User: The target is an HTH marR-type domain-containing protein from Actinomycetes.

Target sequence: MDDEAIQGSGGQAPPGTFEAELTDALVGIQRLIRRRLRGGLAGPRLRGAEVELLRLVESRPGIGVSEAAKELHLASNSVSTLVNQLVRDAYLIRETDPADRRAARLRLTGAAKKRLADWHRRRADLVGRQLSRLDEADRDALHAALPALRRLAGRLREDIEEPVSAQAGATAAPEAPWTEDTPS

Starting nanobody, numbered sequentially: QVQLQESGGGLVQAGGSLRLSCAASERIDRLDAMGWFRQGPGKEREFAAAIEPLIGITYYADSVKGRFTISRDNDKNTVYLQMNSLKPDDTAVYYCAADDFGEGGQHWDSDDYDYWGQGTQVTVSS

This is the structural model for those sequences.
């Protein structure tokens, strides 16, 4: 038995396995939610990375750029670019850290808080309506699965944070190659 | 609403290079992603490469990784696809696409892109 699994081509799980089916379900559900909610928010459209930064700052007001970069698995200059754009759009406030004038602390504006709350409400309403159409057994199964899904997400997050020496590409810089656009 | 115009296609010998350009009618740093898809003769359209223009993160199909490079110039609202070491199997119409909705899109899935160019032909002769 040779697991070399050579493959080279895309080590995807075979169709029909539990991991393939779980992955397809999670990705498919997120895509369907996305399509149903597209276009419903006022204001400038936000990029996915911007939304993730806003959610992080919501949960940790006053977070600095370096720590945000670690949490988001992005280079610090990428986070600075996101911050600059979000400050220009009036979604973030950048404050100088009194203990270190070269560091910034990030806070949401009222507009950002409202935008995140509106999005959360719309998503919860959509999902809640569809959950109410499931029979009780299915709703109970989904409810019972939540702790395991949270643990899986935690394991995935830990894997992203492991050092590159454990394997390549520890972060957003997918393959070292194309940093021409991350420049400095 | 976003209009996309590809250019740079043509005929090239195997082993050669081409650079495709895609000019957008509005700021690309307001888009979640721009990507390149291709459709060879008798084949279905397939993903080649994508970029998030604001912060420069890139994505590649395995079939082109190491040979193709996607990049952008936000000041010119343009995305480029540098194609090196071209093979006859790279012969296709190459389409530029854009996604302006930043919640959970999968950049390799053509169904997540709403705006498309008309395509530019790339032909690689042996």
């Amino acid at each position: 038995m040779d697991d070399e699994a050579i493959q080279g081509s895309g080590g995807q799980a075979p169709p029909g396995t539990f991991e393939a089916e779980l992955t397809d379900a999670l990705v498919g559900i997120q895509r369907l939610i996305r399509r149903r909610l597209r276009g419903g928010l006022a204001g400038p459209r936000l990029r996915g990375a911007e939304v993730e930064l806003l959610r992080l700052v919501e949960s940790r007001p006053g977070i600095g750029v370096s720590e945000a970069a670690k949490e988001l698995h992005l280079a610090s200059n990428s986070v600075s670019t996101l911050v600059n754009q979000l400050v220009r759009d009036a979604y973030l406030i950048r404050e100088t850290d009194p203990a270190d004038r070269r560091a910034a602390r990030l806070r949401l504006t009222g507009a950002a808080k409202k935008r995140l709350a509106d999005w959360h409400r719309r998503r919860a309403d959509l999902v809640g309506r569809q959950l109410s159409r499931l029979d009780e057994a299915d709703r109970d199964a989904l409810h019972a699965a939540l702790p395991a899904l949270r643990r899986l997400a935690g394991r995935l997050r830990e894997d992203i944070e492991e050092p590159v020496s454990a394997q390549a590409g520890a972060t957003a810089a997918p393959e070292a190659p194309w940093t021409e656009d991350t420049p400095s | 609403q976003v209009q996309l115009q590809e250019s740079g296609g043509g005929l090239v010998q195997a082993g050669g290079s081409l650079r495709l350009s895609c000019a957008a009618s509005e700021r690309i740093d307001r888009l979640d992603a721009m990507g390149w898809f291709r459709q060879g003769p008798g084949k279905e359209r397939e993903f080649a490469a994508a970029i998030e223009p604001l912060i420069g993160i890139t994505y590649y199909a395995d079939s082109v990784k190491g040979r193709f490079t996607i990049s952008r110039d936000n000041d010119k609202n343009t995305v480029y696809l540098q194609m090196n070491s071209l093979k006859p199997d790279d012969t296709a119409v190459y389409y530029c696409a854009a996604d302006d909705f930043g919640e959970g899109g999968q950049h390799w899935d053509s169904d997540d892109y709403d705006y498309w160019g008309q395509g530019t032909q790339v032909t690689v002769s042996s």

All structures and binding outcomes discussed here are computed by a model rather than measured.

What does D114→Q do in the nanobody?

Reply: Predicted binding is essentially unchanged, so the parent sequence stays. In CDR3, D114 forms a salt bridge with target R38, whereas glutamine only rests against it. The pose shifts, and binder D99 also loses its bridge to R38, suggesting that this charge pairing is dispensable here.

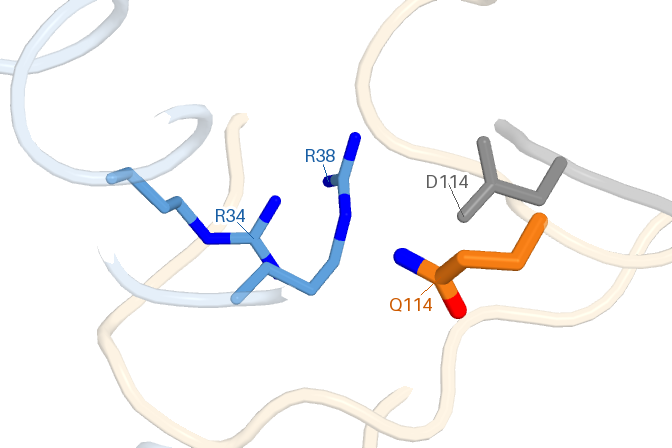
D114→Q is shown near target R34 and R38, with the old side chain gray, the new one orange and target residues blue. Each close-up shows one of several predicted models, with close polar atoms joined by dashes; the text follows the consensus of the predictions, so the two can differ.

User: What about R27→N/G56→D?

Reply: This mutant performs about like the parent in silico and is not kept. Neither position, in CDR1 and CDR2 respectively, holds a steady target contact before or after.

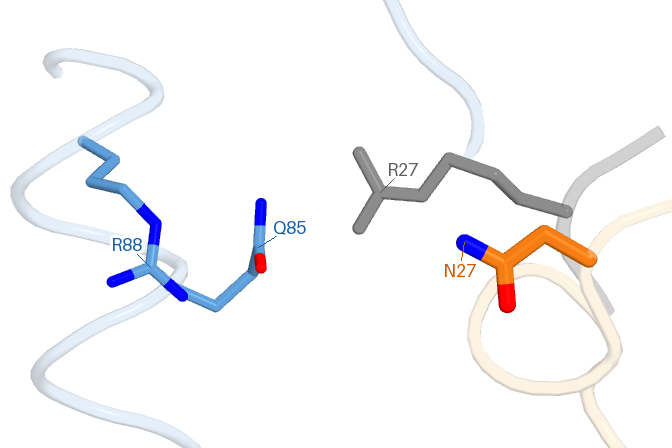
R27→N is shown with target Q85 and R88.

User: And G104→L/G105→R?

Reply: Predicted binding is improved, and this becomes the parent sequence. The CDR3 glycines only graze the target. Now L104 packs against target Q30, while R105 lies along target G48, A49 and E52 and forms a salt bridge with that glutamate. Side chains probably help by filling unused space, though neither mutation can be credited alone.

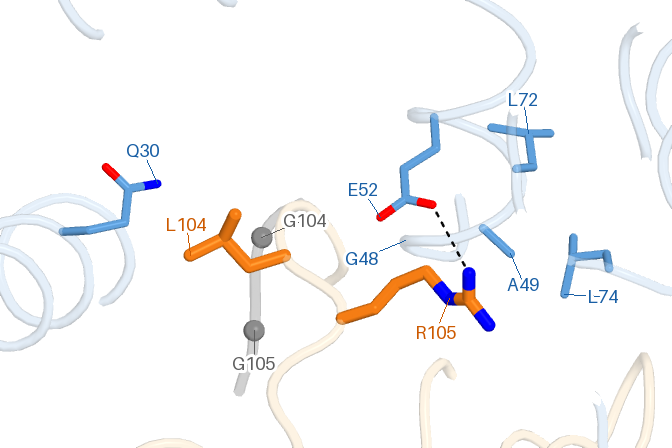
G104→L/G105→R is shown near target Q30, G48, A49 and E52, with the old binder overlaid on the new pose.

User: What happens with D32→A?

Reply: It underperforms in silico and is dropped. Alanine preserves this CDR1 position's packing against target R47 but cannot make the aspartate's hydrogen bond to the target's G48 backbone. That bond likely helps seat the loop.

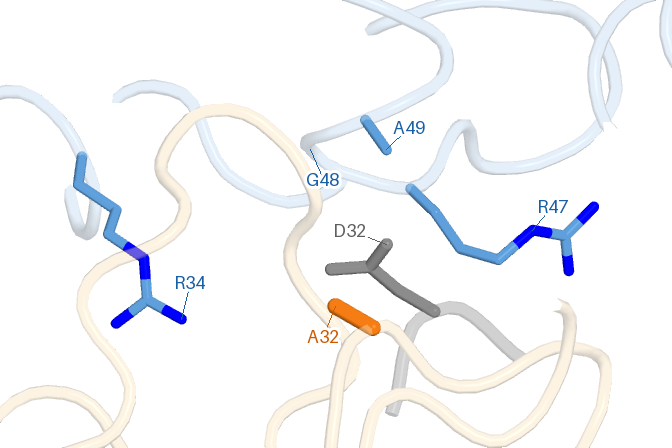
D32→A is shown beside target R47, G48 and A49.

User: How does L54→P/R105→H fare?

Reply: Predicted binding is sharply reduced, with no reliable pose, so the parent stays. L54 in CDR2 normally packs against target R47 and T81, and proline may distort its loop. Histidine, shorter than arginine and mostly neutral, is a poor substitute in the bridge to target E52. Either could be responsible.

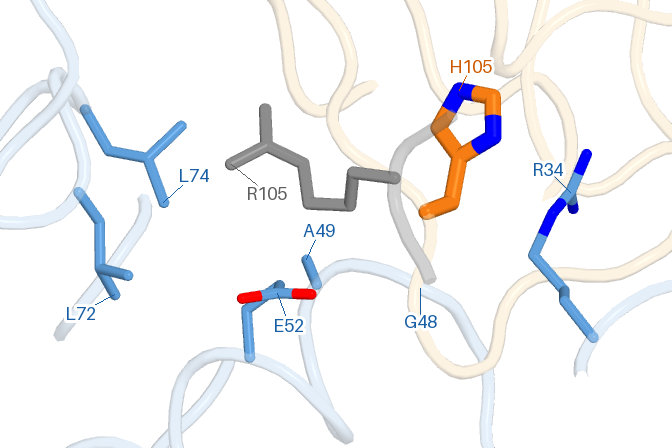
R105→H is shown with target G48, A49 and E52.

User: What about D99→Q/G102→Y?

Reply: The pair is predicted to diminish binding and is set aside. In CDR3, D99 bridges to target R34 and R38, while Q99 has no lasting contact. Y102 goes beyond glycine's light touch, hydrogen-bonding to target Q30 and packing on R34. These gains may not repay the lost charge, or tyrosine may itself strain the loop.

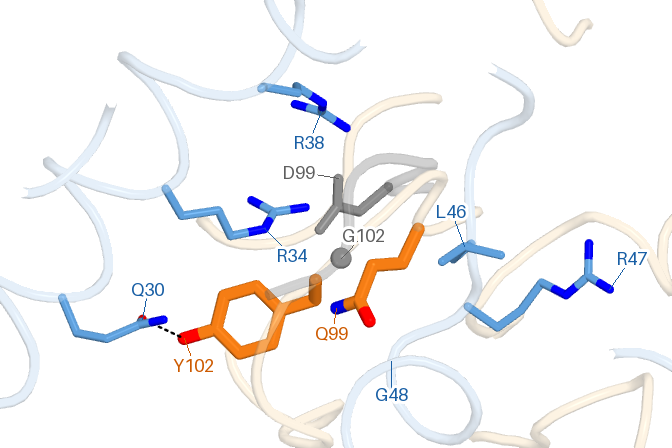
D99→Q/G102→Y is shown among target Q30, R34 and R38.

User: And E26→T/E52→R?

Reply: This mutant underperforms badly in silico and is discarded, as the model cannot place it with confidence. Threonine gives up CDR1's salt bridge from E26 to target R45. The binder's E52, in CDR2, only brushes target A49, but both mutations remove negative charge, which may suit this arginine-rich target poorly.

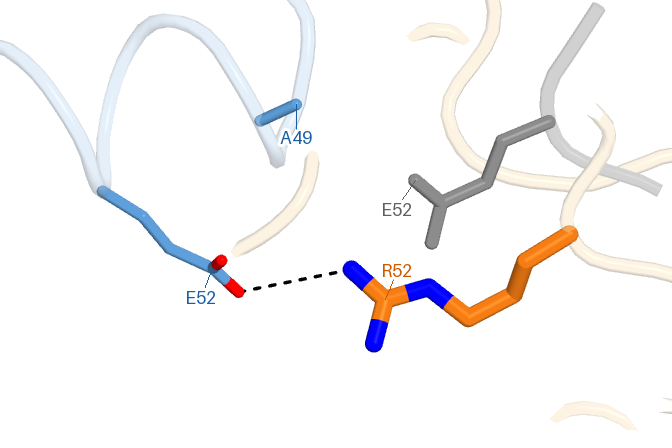
The binder's E52→R is shown with target A49 and E52.

User: What does I55→T/L104→N do?

Reply: It outperforms the parent in silico and replaces it. In CDR2, the smaller T55 retains isoleucine's packing on target T81 and L82 while releasing L74 and S78. N104 packs against target E52, where leucine met Q30. Binder R105 gains hydrogen bonds to target E52 and the L72 backbone, and binder L31 gains a backbone hydrogen bond to target R47. The benefit may come from this overall resettling.

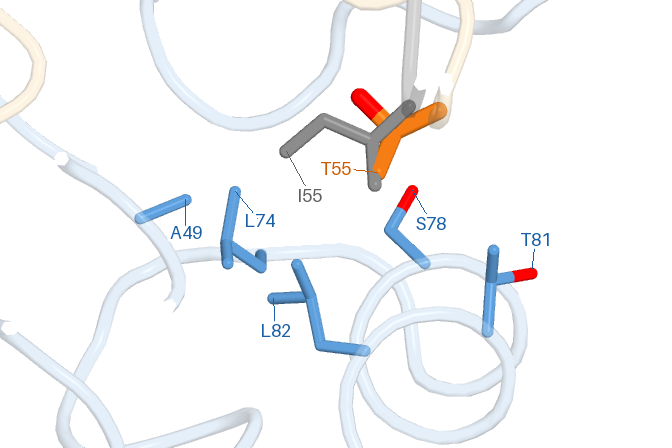
I55→T is shown with target L74, S78, T81 and L82.

User: What about T55→N/D109→S?

Reply: Predicted binding is greatly reduced and no dependable pose emerges, so neither is kept. Asparagine lacks threonine's branched shape for packing on target T81 and L82, and serine cannot replace the salt bridge from CDR3's D109 to target R31. Either loss could matter.

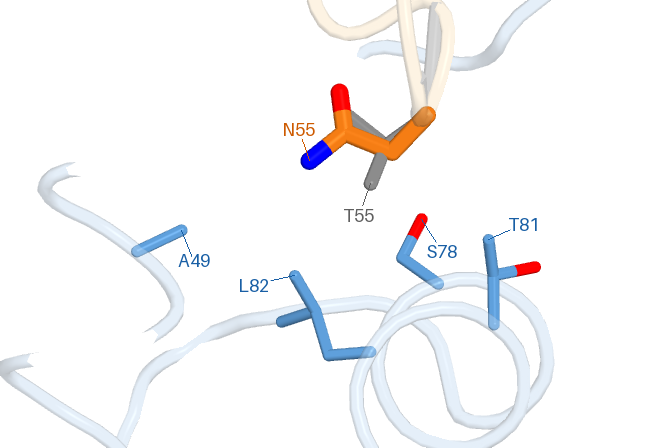
T55→N is overlaid on the parent's pose near target T81 and L82.

User: And R30→I/F101→A?

Reply: These are predicted to diminish binding severely, leaving the pose uncertain and the parent in place. R30 in CDR1 hardly meets target R47, whereas F101 in CDR3 packs against target R38 and L41. Removing the ring seems the likelier cause, though the mutant does not isolate it.

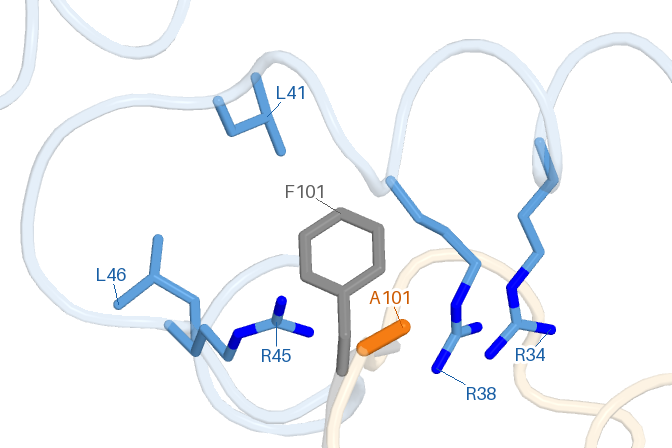
F101→A is overlaid on the parent's pose near target R34, R38 and L41.

User: How about E52→W/G102→Y?

Reply: The mutant falls far below the parent in silico, with no trustworthy pose, and is dropped. Binder E52 skims target A49, and binder G102 makes a backbone-to-backbone hydrogen bond with target L46. Large rings may crowd these spots. Both mutants carrying Y102 underperform, though each includes another mutation.

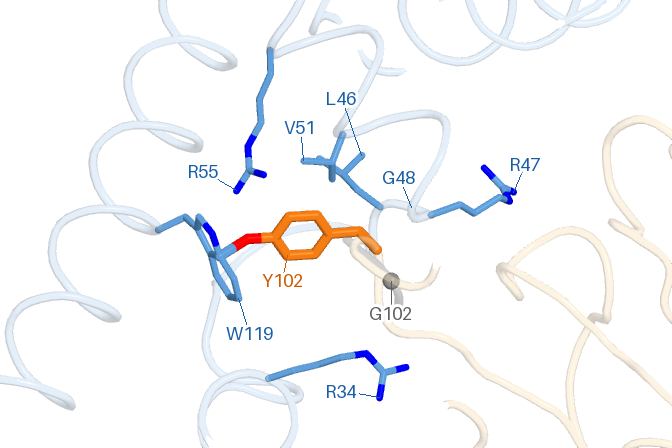
G102→Y is shown with target R34, L46, R47 and G48.

User: What does L31→P do?

Reply: Predicted binding is strongly reduced, so leucine stays. Its backbone hydrogen bond to target R47 gives way to a glancing contact. As the pose shifts, CDR3 also loses backbone hydrogen bonds to target R34, L46 and E52. Proline probably constrains CDR1 in a way that unsettles the neighboring loop.

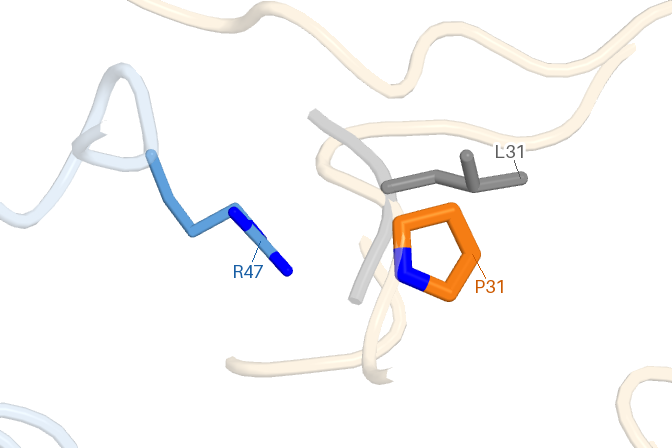
L31→P is shown beside target R47.

User: And D112→Q?

Reply: This is predicted to boost binding and is carried forward. The CDR3 aspartate's salt bridge to target R34 becomes hydrogen bonds from glutamine's side chain and backbone, with packing retained. Binder F101 now packs on R34, G102 hydrogen-bonds to it, and E103 takes over the backbone bond to target L46. The longer, neutral side chain seems to let the loop fit better around R34.

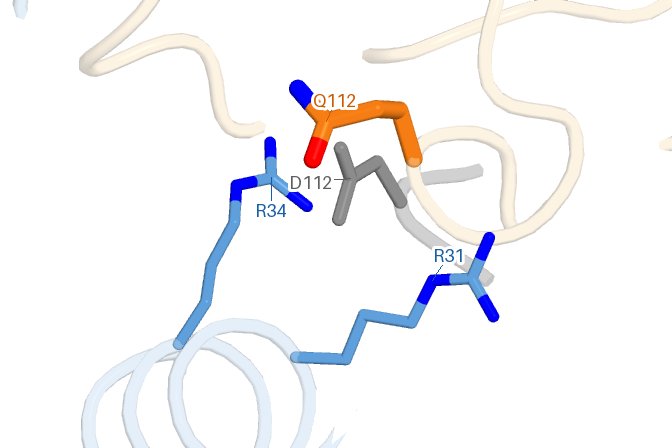
D112→Q is shown with target R31 and R34.

User: What about D32→Y/R105→M?

Reply: It underperforms heavily in silico, lacks a credible pose and is not kept. Tyrosine replaces the small aspartate bonded to the target's G48 backbone. Methionine has length but no charge to pair with target E52. Both losses plausibly contribute.

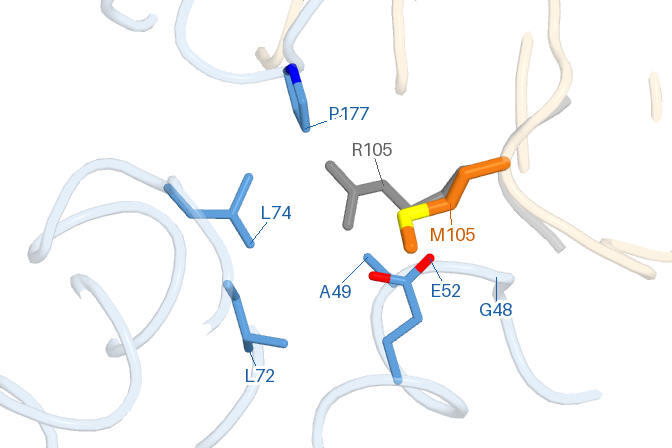
R105→M is overlaid on the parent's pose near target G48, A49 and E52.

User: And T58→V/R105→Y?

Reply: Predicted binding drops steeply, with no settled pose, and the parent remains. Valine lacks the hydroxyl with which CDR2's T58 hydrogen-bonds to target T179, and tyrosine cannot form a salt bridge with target E52. Their effects cannot be separated.

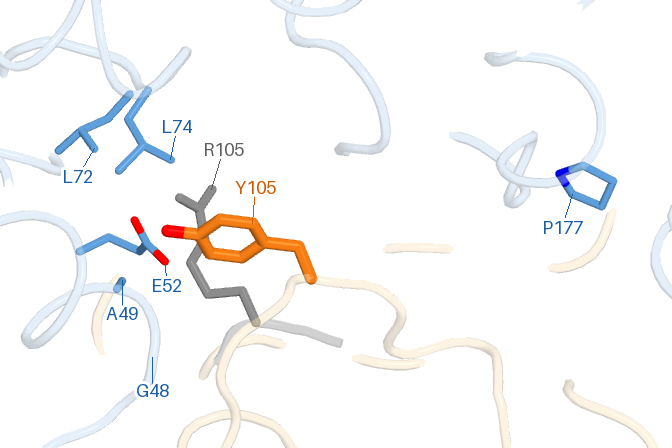
R105→Y is shown with target G48, A49 and E52.

User: How does R105→G/D109→S fare?

Reply: A large reduction in binding is predicted, without a convincing pose, so it is discarded. The mutant removes salt bridges to target E52 and R31, along with arginine's packing on target G48 and A49. Every replacement of R105 fares badly, suggesting that its reach and charge matter, although each comes with a second mutation.

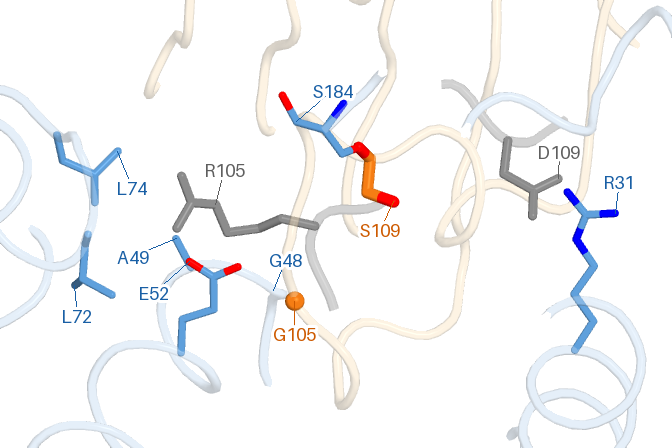
R105→G/D109→S is shown with target R31, G48, A49 and E52.

User: What about T55→S/D109→S?

Reply: It markedly underperforms in silico and is dropped. S55 still touches target L82 but loses T81, and S109 loses the bridge to target R31. A new bridge from binder D114 to target R35 apparently cannot compensate. All mutants carrying S109 do poorly, which implicates that mutation without isolating it.

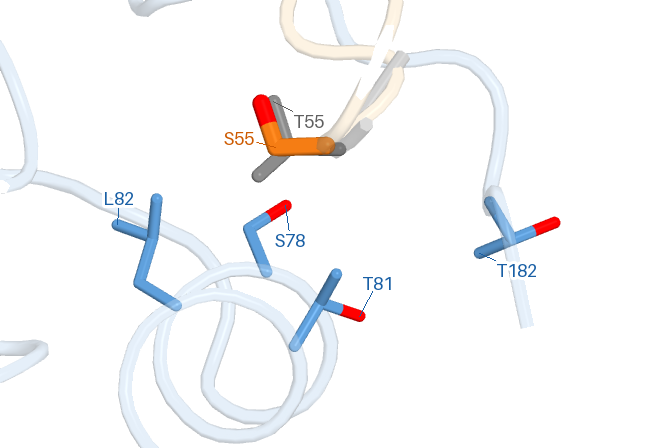
T55→S is shown near target S78, T81 and L82.

User: And D111→E?

Reply: Predicted binding is about the same, and the parent is retained. Glutamate keeps this CDR3 position's packing on target R31 but loses the salt bridge to target R35, so that bridge seems to contribute little.

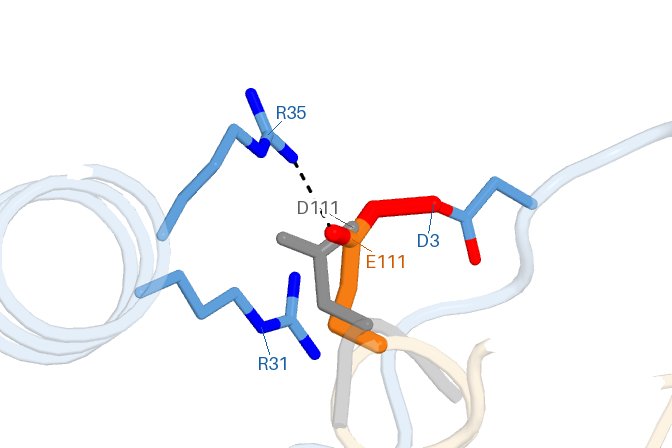
D111→E is shown with target R31 and R35.

User: Which design is best overall?

Reply: The one carrying I55→T/G104→N/G105→R/D112→Q. It far outperforms the starting nanobody in silico, and its interface is modelled with confidence.

Final sequence: QVQLQESGGGLVQAGGSLRLSCAASERIDRLDAMGWFRQGPGKEREFAAAIEPLTGITYYADSVKGRFTISRDNDKNTVYLQMNSLKPDDTAVYYCAADDFGENRQHWDSDQYDYWGQGTQVTVSS

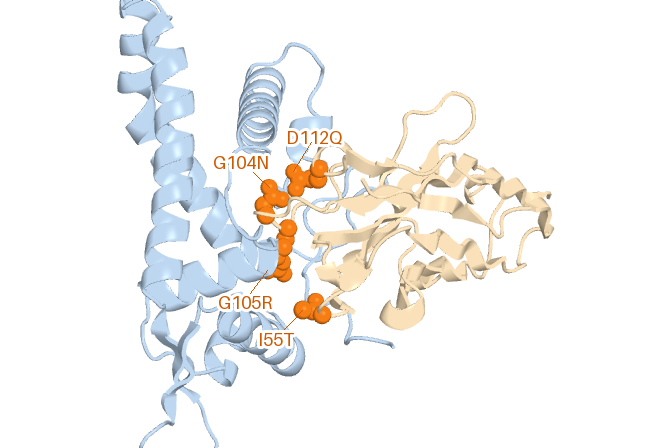
The final complex shows the target in pale blue, the binder in pale orange and the changed side chains as orange spheres.

User: What does this target want from a binder?

Reply: The predictions favor a largely acidic CDR3 facing the target's arginines, with binder D109 at R31, D99 at R34 and D100 at R38 and R45. Charge is not needed everywhere: neutral glutamine is preferred at binder position 112 and tolerated at 114.

They also favor binder R105 reaching target E52, an aromatic F101 against target R34, R38 and W119, and a small, flexible G102. Outside CDR3, binder D32 bonds to the target's G48 backbone, L54 and the branched T55 cover the patch around target T81 and L82, and T58 offers a hydroxyl to target T179.

The predictions argue most directly against proline at binder position 31 and alanine at 32. Judging from paired mutations alone, they also disfavor replacing R105 or D109, shrinking F101, adding bulk at 102, and putting serine or asparagine at 55.